# A nanobody against a Pasteurellaceae tetratricopeptide repeat protein

Target sequence: MKLNKTLLSTLLLSFAIASNVYAETAEEKFSRAVQYDKQQNYQAAFPIFKEFAEQGDASSQFNLGLMFSNGDGVSQDYHQAAKWYQKAAEQGYAKAQAMLGGMYGLGQGVRQNGAAAKMWIGKACDNGYRDVCDLYRELNGGK

Starting nanobody, numbered sequentially: QVQLVESGGGLVQPGRSLRLSCAASGYNFRYNDFAWYRQAPGKQRELVASIFSNGLTYYADSVKGRFTISRDNGKNTVYLQMNSLKPEDTAVYYCNVGFEDYWGQGTQVTVSS

Here is the predicted structure of the unmutated complex.
């Protein structure tokens, strides 16, 4: 899981200029969220991932989508999950493209749409998600 | 890093069932998608079934209705329930983490009269 370098650089510079004391970097804050998530402390992880997701970080947008899908630290909400997956998918995040494609295929959190499902699965394959390349081929009738 | 260990293969008669297990270790099991592949002698490895981190599943046409993929995040284990086995299901079965090039040793399934 990677934090966007531009976001990291901006946060580090702004934070350091505003303070004469050692301050937590954006990278350290993101690492805390990852550790909270590993410990299944989703209540602590969620607001941090939300902050970075709202700032455009694609991996954090994917993580919010997963948390909404599973009800981790928030009430389960497939509509919210699809919205966050879409933001990450539009940035080329392959796992989010695959998730969004699956949600369109089943009508989970979005209206079922086989064409959208095929398109997003194809994009995930193009971005190197090997399992979905085989799935994409299956959706194309075995080609 | 994820480490994958398949088990549950064996020799069975046509029409019988087997349940394969894939024990995975490493972080982020719940964030990972998993798949079962199989490779018969002289053939290329082929996708059998996939399961996403949100529980969505996909199956190859050749196994639809007979095989079921599932996961247990509490045990870090992925399963493949194989019902109504046919001789053409004979292969080494591998589990795989999607997007990663990690493969276990596989588990042999032989379906023979």
């Amino acid at each position: 899981m990677k934090l966007n370098k531009t976001l990291l650089s901006t946060l580090l510079l702004s934070f350091a200029i505003a303070s004469n004391v050692y301050a937590e970097t954006a990278e350290e804050k993101f690492s805390r969220a990852v550790q909270y998530d590993k410990q299944q402390n989703y209540q602590a992880a969620f607001p941090i991932f939300k902050e970075f997701a709202e700032q455009g970080d694609a991996s954090s947008q994917f993580n919010l989508g997963l948390m909404f899908s599973n009800g981790d630290g928030v009430s389960q909400d497939y509509h919210q999950a699809a919205k966050w997956y879409q933001k990450a998918a539009e940035q080329g995040y392959a796992k989010a493209q695959a998730m969004l494609g699956g949600m369109y295929g089943l009508g989970q959190g979005v209206r079922q749409n086989g064409a959208a499902a095929k398109m997003w699965i194809g994009k995930a394959c193009d971005n190197g998600y090997r399992d979905v390349c085989d799935l994409y081929r299956e959706l194309n009738g075995g080609k | 890093q994820v480490q994958l260990v398949e088990s549950g293969g064996g020799l069975v008669q046509p029409g019988r069932s087997l349940r394969l297990s894939c024990a995975a270790s490493g972080y982020n099991f719940r964030y990972n998608d998993f798949a079962w592949y199989r490779q018969a002698p002289g053939k290329q490895r082929e996708l059998v079934a996939s399961i996403f981190s949100n529980g969505l599943t996909y199956y190859a046409d050749s196994v639809k209705g007979r095989f079921t993929i599932s996961r247990d995040n509490g045990k870090n284990t992925v399963y493949l329930q194989m019902n109504s086995l046919k001789p053409e299901d004979t292969a080494v079965y591998y589990c795989n983490v999607g997007f990663e090039d990690y493969w276990g040793q596989g588990t042999q399934v032989t379906v023979s009269s």

All structures and binding effects described here are predicted by computation, not measured.

## 1. N54L/Y58G

N54L/Y58G is predicted to diminish binding. In the parent sequence, CDR2 residues Asn54 and Tyr58 rest against the target's Met99 and Leu135. The mutant has no reliable pose, so neither mutation can be singled out, although glycine leaves no side chain to cover Leu135.

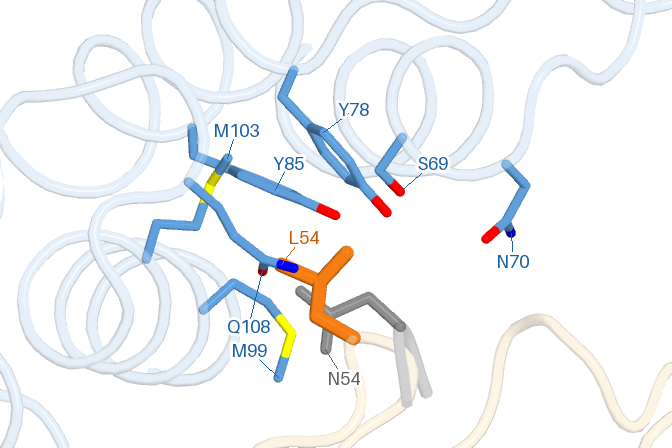
N54L near target Asn70, Tyr85 and Met99, with the old side chain gray, the new one orange and target residues blue. Each close-up shows one of several predicted models, with close polar atoms joined by dashes; some don't hold up in repeat predictions, and the text doesn't count them.

## 2. G98M

G98M, in CDR3, is predicted to boost binding greatly. Gly98 only grazes the target's Tyr129 and Asp131, whereas methionine packs against both, probably filling vacant space. Nearby, the nanobody's Phe99 gains a backbone hydrogen bond to Asp131 and its Glu100 a salt bridge to target Lys95, while framework Tyr37 loses its bond to target Asp134. The mutant becomes the parent sequence.

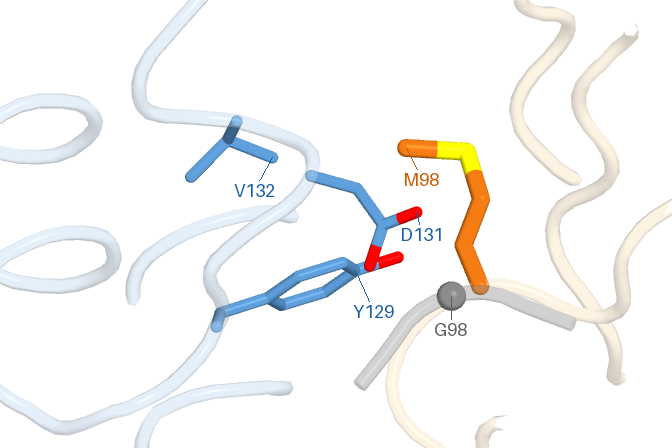
G98M beside target Tyr129, Asp131 and Val132.

## 3. F52Q/F99D

Predicted binding diminishes with F52Q/F99D. In CDR2, Gln52 replaces a lightly touching ring and hydrogen-bonds to the backbone of target Ala98. Asp99 forms a salt bridge with target Lys95 but gives up phenylalanine's contact with Gly128 and backbone bond to Asp131. The new polar links apparently cannot compensate for the lost rings.

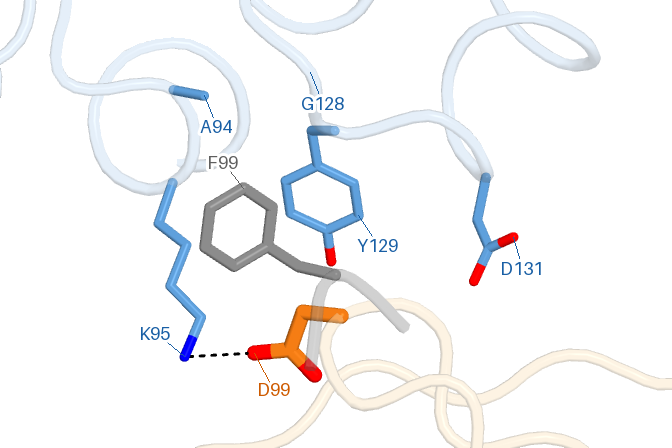
F99D with target Lys95, Gly128, Tyr129 and Asp131.

## 4. E100D

E100D leaves predicted binding essentially unchanged and is not kept. The shorter CDR3 acid scarcely reaches target Lys95, so the salt bridge disappears, as does the bond from nanobody Tyr37 to target Asp131. Both seem dispensable here.

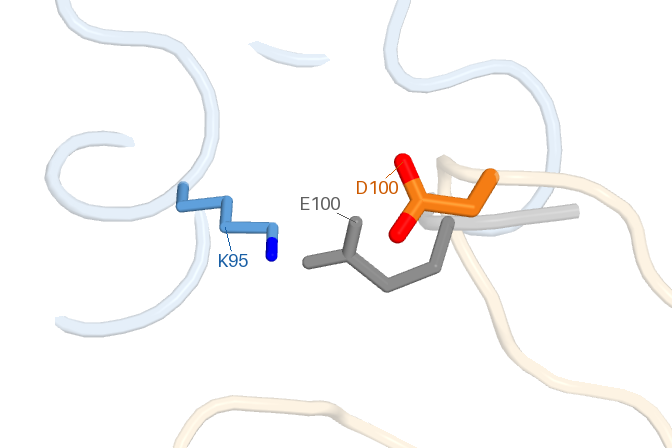
E100D next to target Lys95.

## 5. M98K/F99M

M98K/F99M is predicted to diminish binding sharply. The parent's Met98 and Phe99 together cover target Tyr129 and its neighbors, and the mutant cannot be placed with confidence. Burying a charge or removing a ring could each be costly, but their effects are not separated.

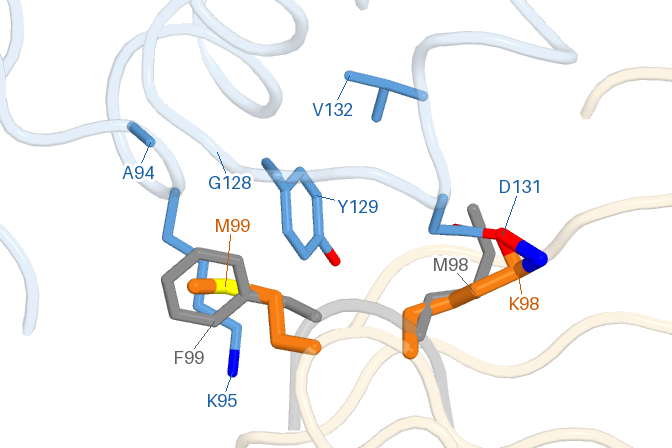
M98K/F99M with target Lys95, Tyr129, Asp131 and Val132.

## 6. Y31D

With Y31D, in CDR1, predicted binding holds about steady. Aspartate retains tyrosine's contact with target Leu66 and adds a hydrogen bond to Asn70, while the nanobody's Arg30 trades packing on target Tyr42 for Asn70. The ring appears unnecessary, and the parent sequence stays as it is.

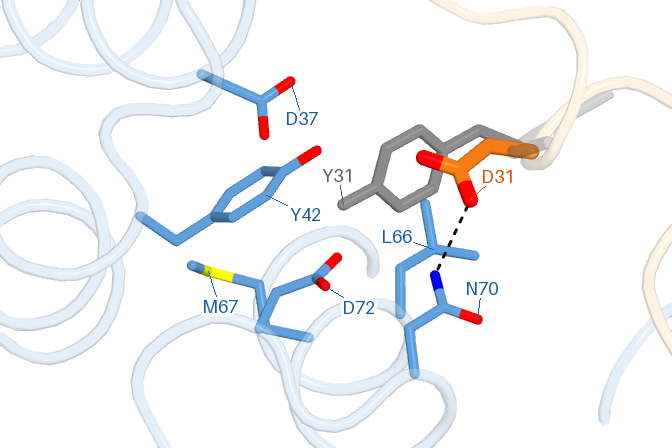
Y31D among target Asp37, Leu66, Asn70 and Asp72.

## 7. F52S

A steep drop in predicted binding follows F52S. Phe52 only brushes the target's Ala98, Tyr129 and Val132, yet the serine mutant has no dependable pose. Such light contacts do not explain the loss; the ring's bulk may occupy a nonpolar hollow or support CDR2.

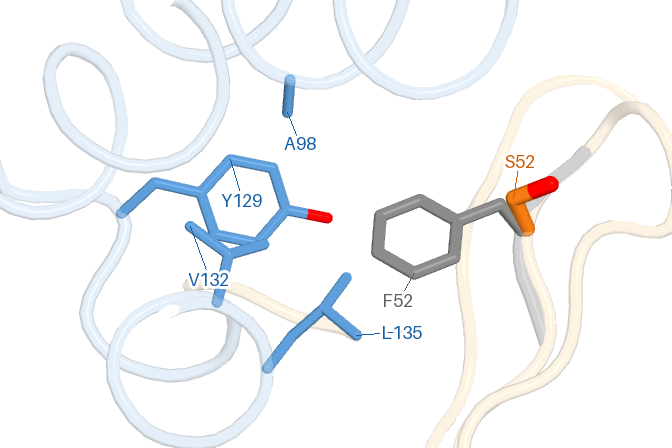
F52S, with the mutant laid onto the earlier pose, near target Ala98, Tyr129, Val132 and Leu135.

## 8. Y31R/T57Y

Y31R/T57Y is predicted to boost binding. Arg31 still lies against target Leu66 and now forms salt bridges with Asp37 and Asp72. In CDR2, neither Thr57 nor Tyr57 touches the target consistently. Elsewhere, the nanobody's Asn28 meets target Lys38, the Ser53 backbone bonds to Asn70, and Tyr58 bonds to Glu138. Charge pairing is a plausible cause, though arginine is not tested alone. Both mutations enter the parent sequence.

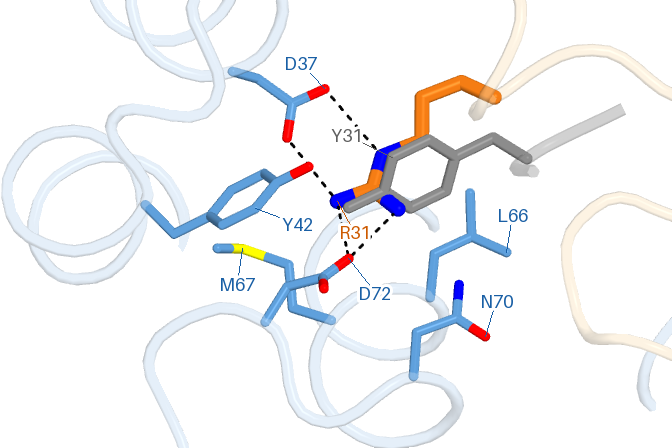
Y31R with target Asp37, Leu66 and Asp72.

## 9. Y27F/S53R

Y27F/S53R is predicted to diminish binding severely. In CDR1, Phe27 loses the contact that tyrosine makes with target Lys38. Arg53 reaches target Leu66 but forfeits serine's backbone bond to Asn70, and the nanobody's Asn28 and Asn54 leave Lys38 and Met99. A long, charged side chain may crowd this largely nonpolar spot.

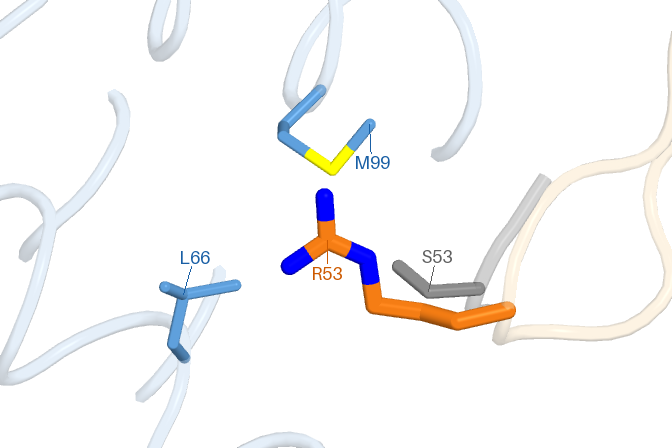
S53R near target Leu66 and Met99, with the old binder laid onto the new pose.

## 10. F99L

On its own, F99L diminishes predicted binding. Leucine preserves the packing on target Lys95 and Tyr129 and the backbone bond to Asp131, but misses Gly128. The links from nanobody Tyr58 to Glu138 and Glu100 to Lys95 also break. Hydrophobicity alone seems insufficient where a broad, flat ring fits.

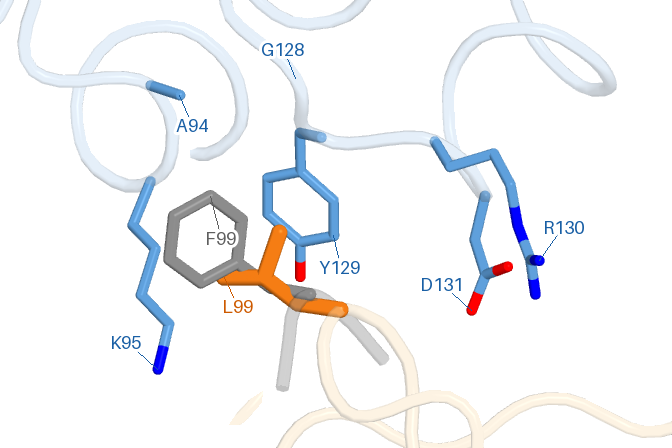
F99L with target Lys95, Gly128, Tyr129 and Asp131.

## 11. S53V/E100L

Binding is expected to diminish with S53V/E100L. Val53 packs against target Leu66 and Met99 but lacks the backbone bond to Asn70, while Leu100 loses the Lys95 salt bridge and finds no stable partner. That bridge seemed expendable in E100D, which casts suspicion on valine, though removing the charge altogether may also matter.

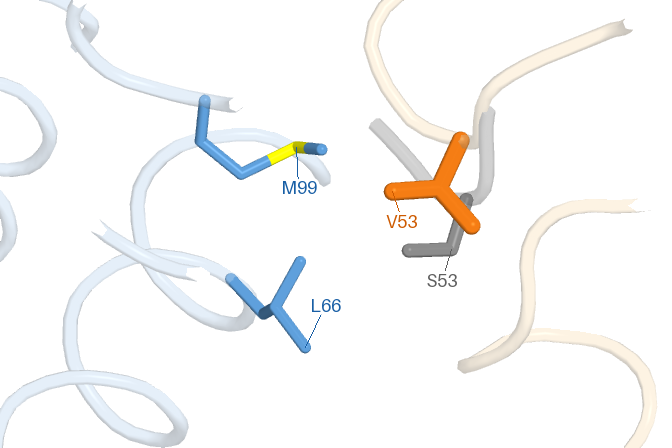
S53V beside target Leu66 and Met99.

## 12. R31N/S53Y

R31N/S53Y is predicted to diminish binding markedly. Asn31 exchanges the salt bridges to target Asp37 and Asp72 for a hydrogen bond to Asn70. Tyr53 bonds to target Tyr85 and covers Met99, but the pose shifts and the nanobody's Phe52 and Asn54 lose Met99. The bulky ring probably displaces its neighbors, compounding the loss of charge pairing.

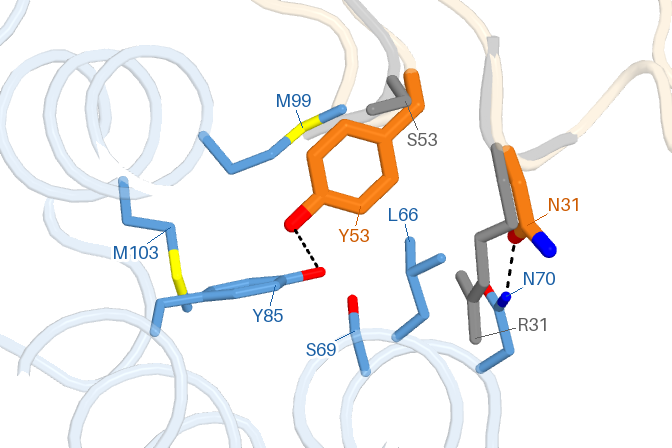
R31N/S53Y near target Leu66, Asn70, Tyr85 and Met99, with the old binder laid onto the new pose.

## 13. F52L/Y58L

The F52L/Y58L mutant shows diminished predicted binding. Leu52 keeps target Met99 but loses Val132, and Leu58 keeps Leu135 but loses Glu138. Contacts made by the nanobody's Asn28, Ser53 and Asn54 also lapse. The leucines seem to cover this surface less fully than the rings do.

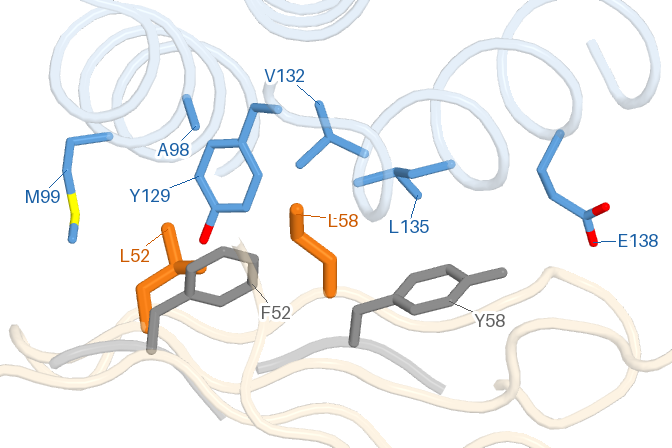
F52L/Y58L with target Met99, Val132, Leu135 and Glu138.

## 14. Y27E/R30H

Little changes in predicted binding with Y27E/R30H, which is not retained. Glu27 adds a salt bridge to its predecessor's contact with target Lys38. His30 keeps arginine's hydrogen bond to target Tyr42 but replaces the Asp72 salt bridge with a hydrogen bond. Nanobody Ser53 and Tyr58 lose their bonds to Asn70 and Glu138, so gains and losses may cancel.

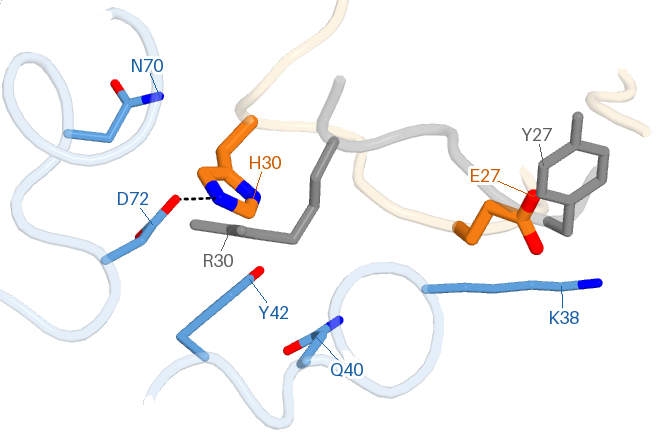
Y27E/R30H with target Lys38, Tyr42, Asn70 and Asp72.

## 15. L56A/Y58F

L56A/Y58F is predicted to boost binding substantially. In CDR2, Ala56 stays against target Gly102 but relinquishes Leu106. Phe58, lacking the hydroxyl, leaves target Glu138 and packs on Leu139 as well as Leu135. Framework Leu47 gains contact with Leu135, and Tyr37 switches its hydrogen bond from Asp131 to Asp134. Together the trimmed side chains may let the nanobody settle against the leucine-rich helix. Both are kept.

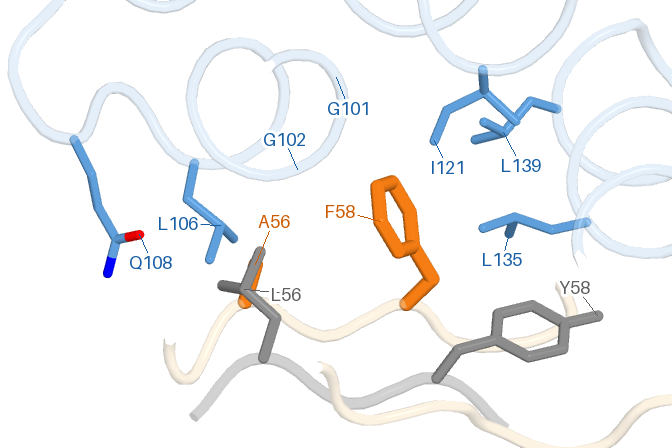
L56A/Y58F with target Gly102, Leu106, Leu135 and Leu139.

## What the target wants from a binder

The best design carries Y31R, L56A, T57Y, Y58F and G98M, and is predicted to bind far better than the starting nanobody.

Final sequence: QVQLVESGGGLVQPGRSLRLSCAASGYNFRRNDFAWYRQAPGKQRELVASIFSNGAYFYADSVKGRFTISRDNGKNTVYLQMNSLKPEDTAVYYCNVMFEDYWGQGTQVTVSS

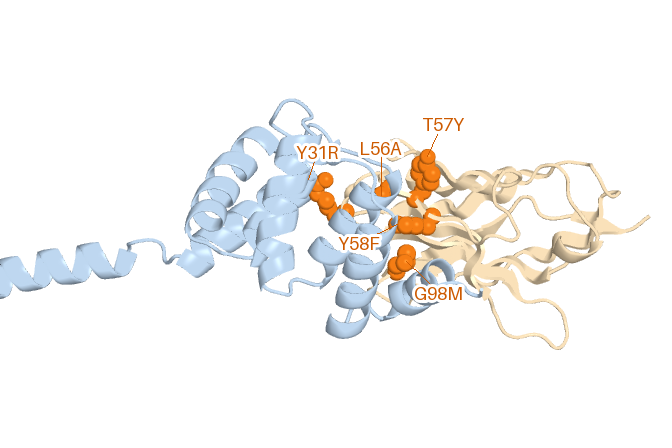
The final complex, with the target pale blue, the nanobody pale orange and the mutated side chains as orange spheres.

In CDR1, the predictions favor Arg31 facing the target's acidic Asp37 and Asp72. Arg30 also pairs with Asp72, though positions 27 and 30 tolerate the polar replacements tried together.

In CDR2, they favor rings over the target's nonpolar surface: Phe52 on Ala98, Met99, Ile121 and Val132, Tyr57 now on Leu106, and Phe58 on Leu135 and Leu139. Small residues suit the spaces between, with Ala56 against Gly102 and Ser53 bonding through its backbone to Asn70.

In CDR3, they favor Met98 and aromatic Phe99 around target Tyr129 and Asp131, while the salt bridge from Glu100 to Lys95 appears optional.

The changes to avoid are enlarging position 53, giving up the rings at 52, 58 or 99, and placing charge at 98 or 99, although much of that evidence comes from paired mutations. In these models, a new hydrogen bond or salt bridge seldom makes up for a poorer fit.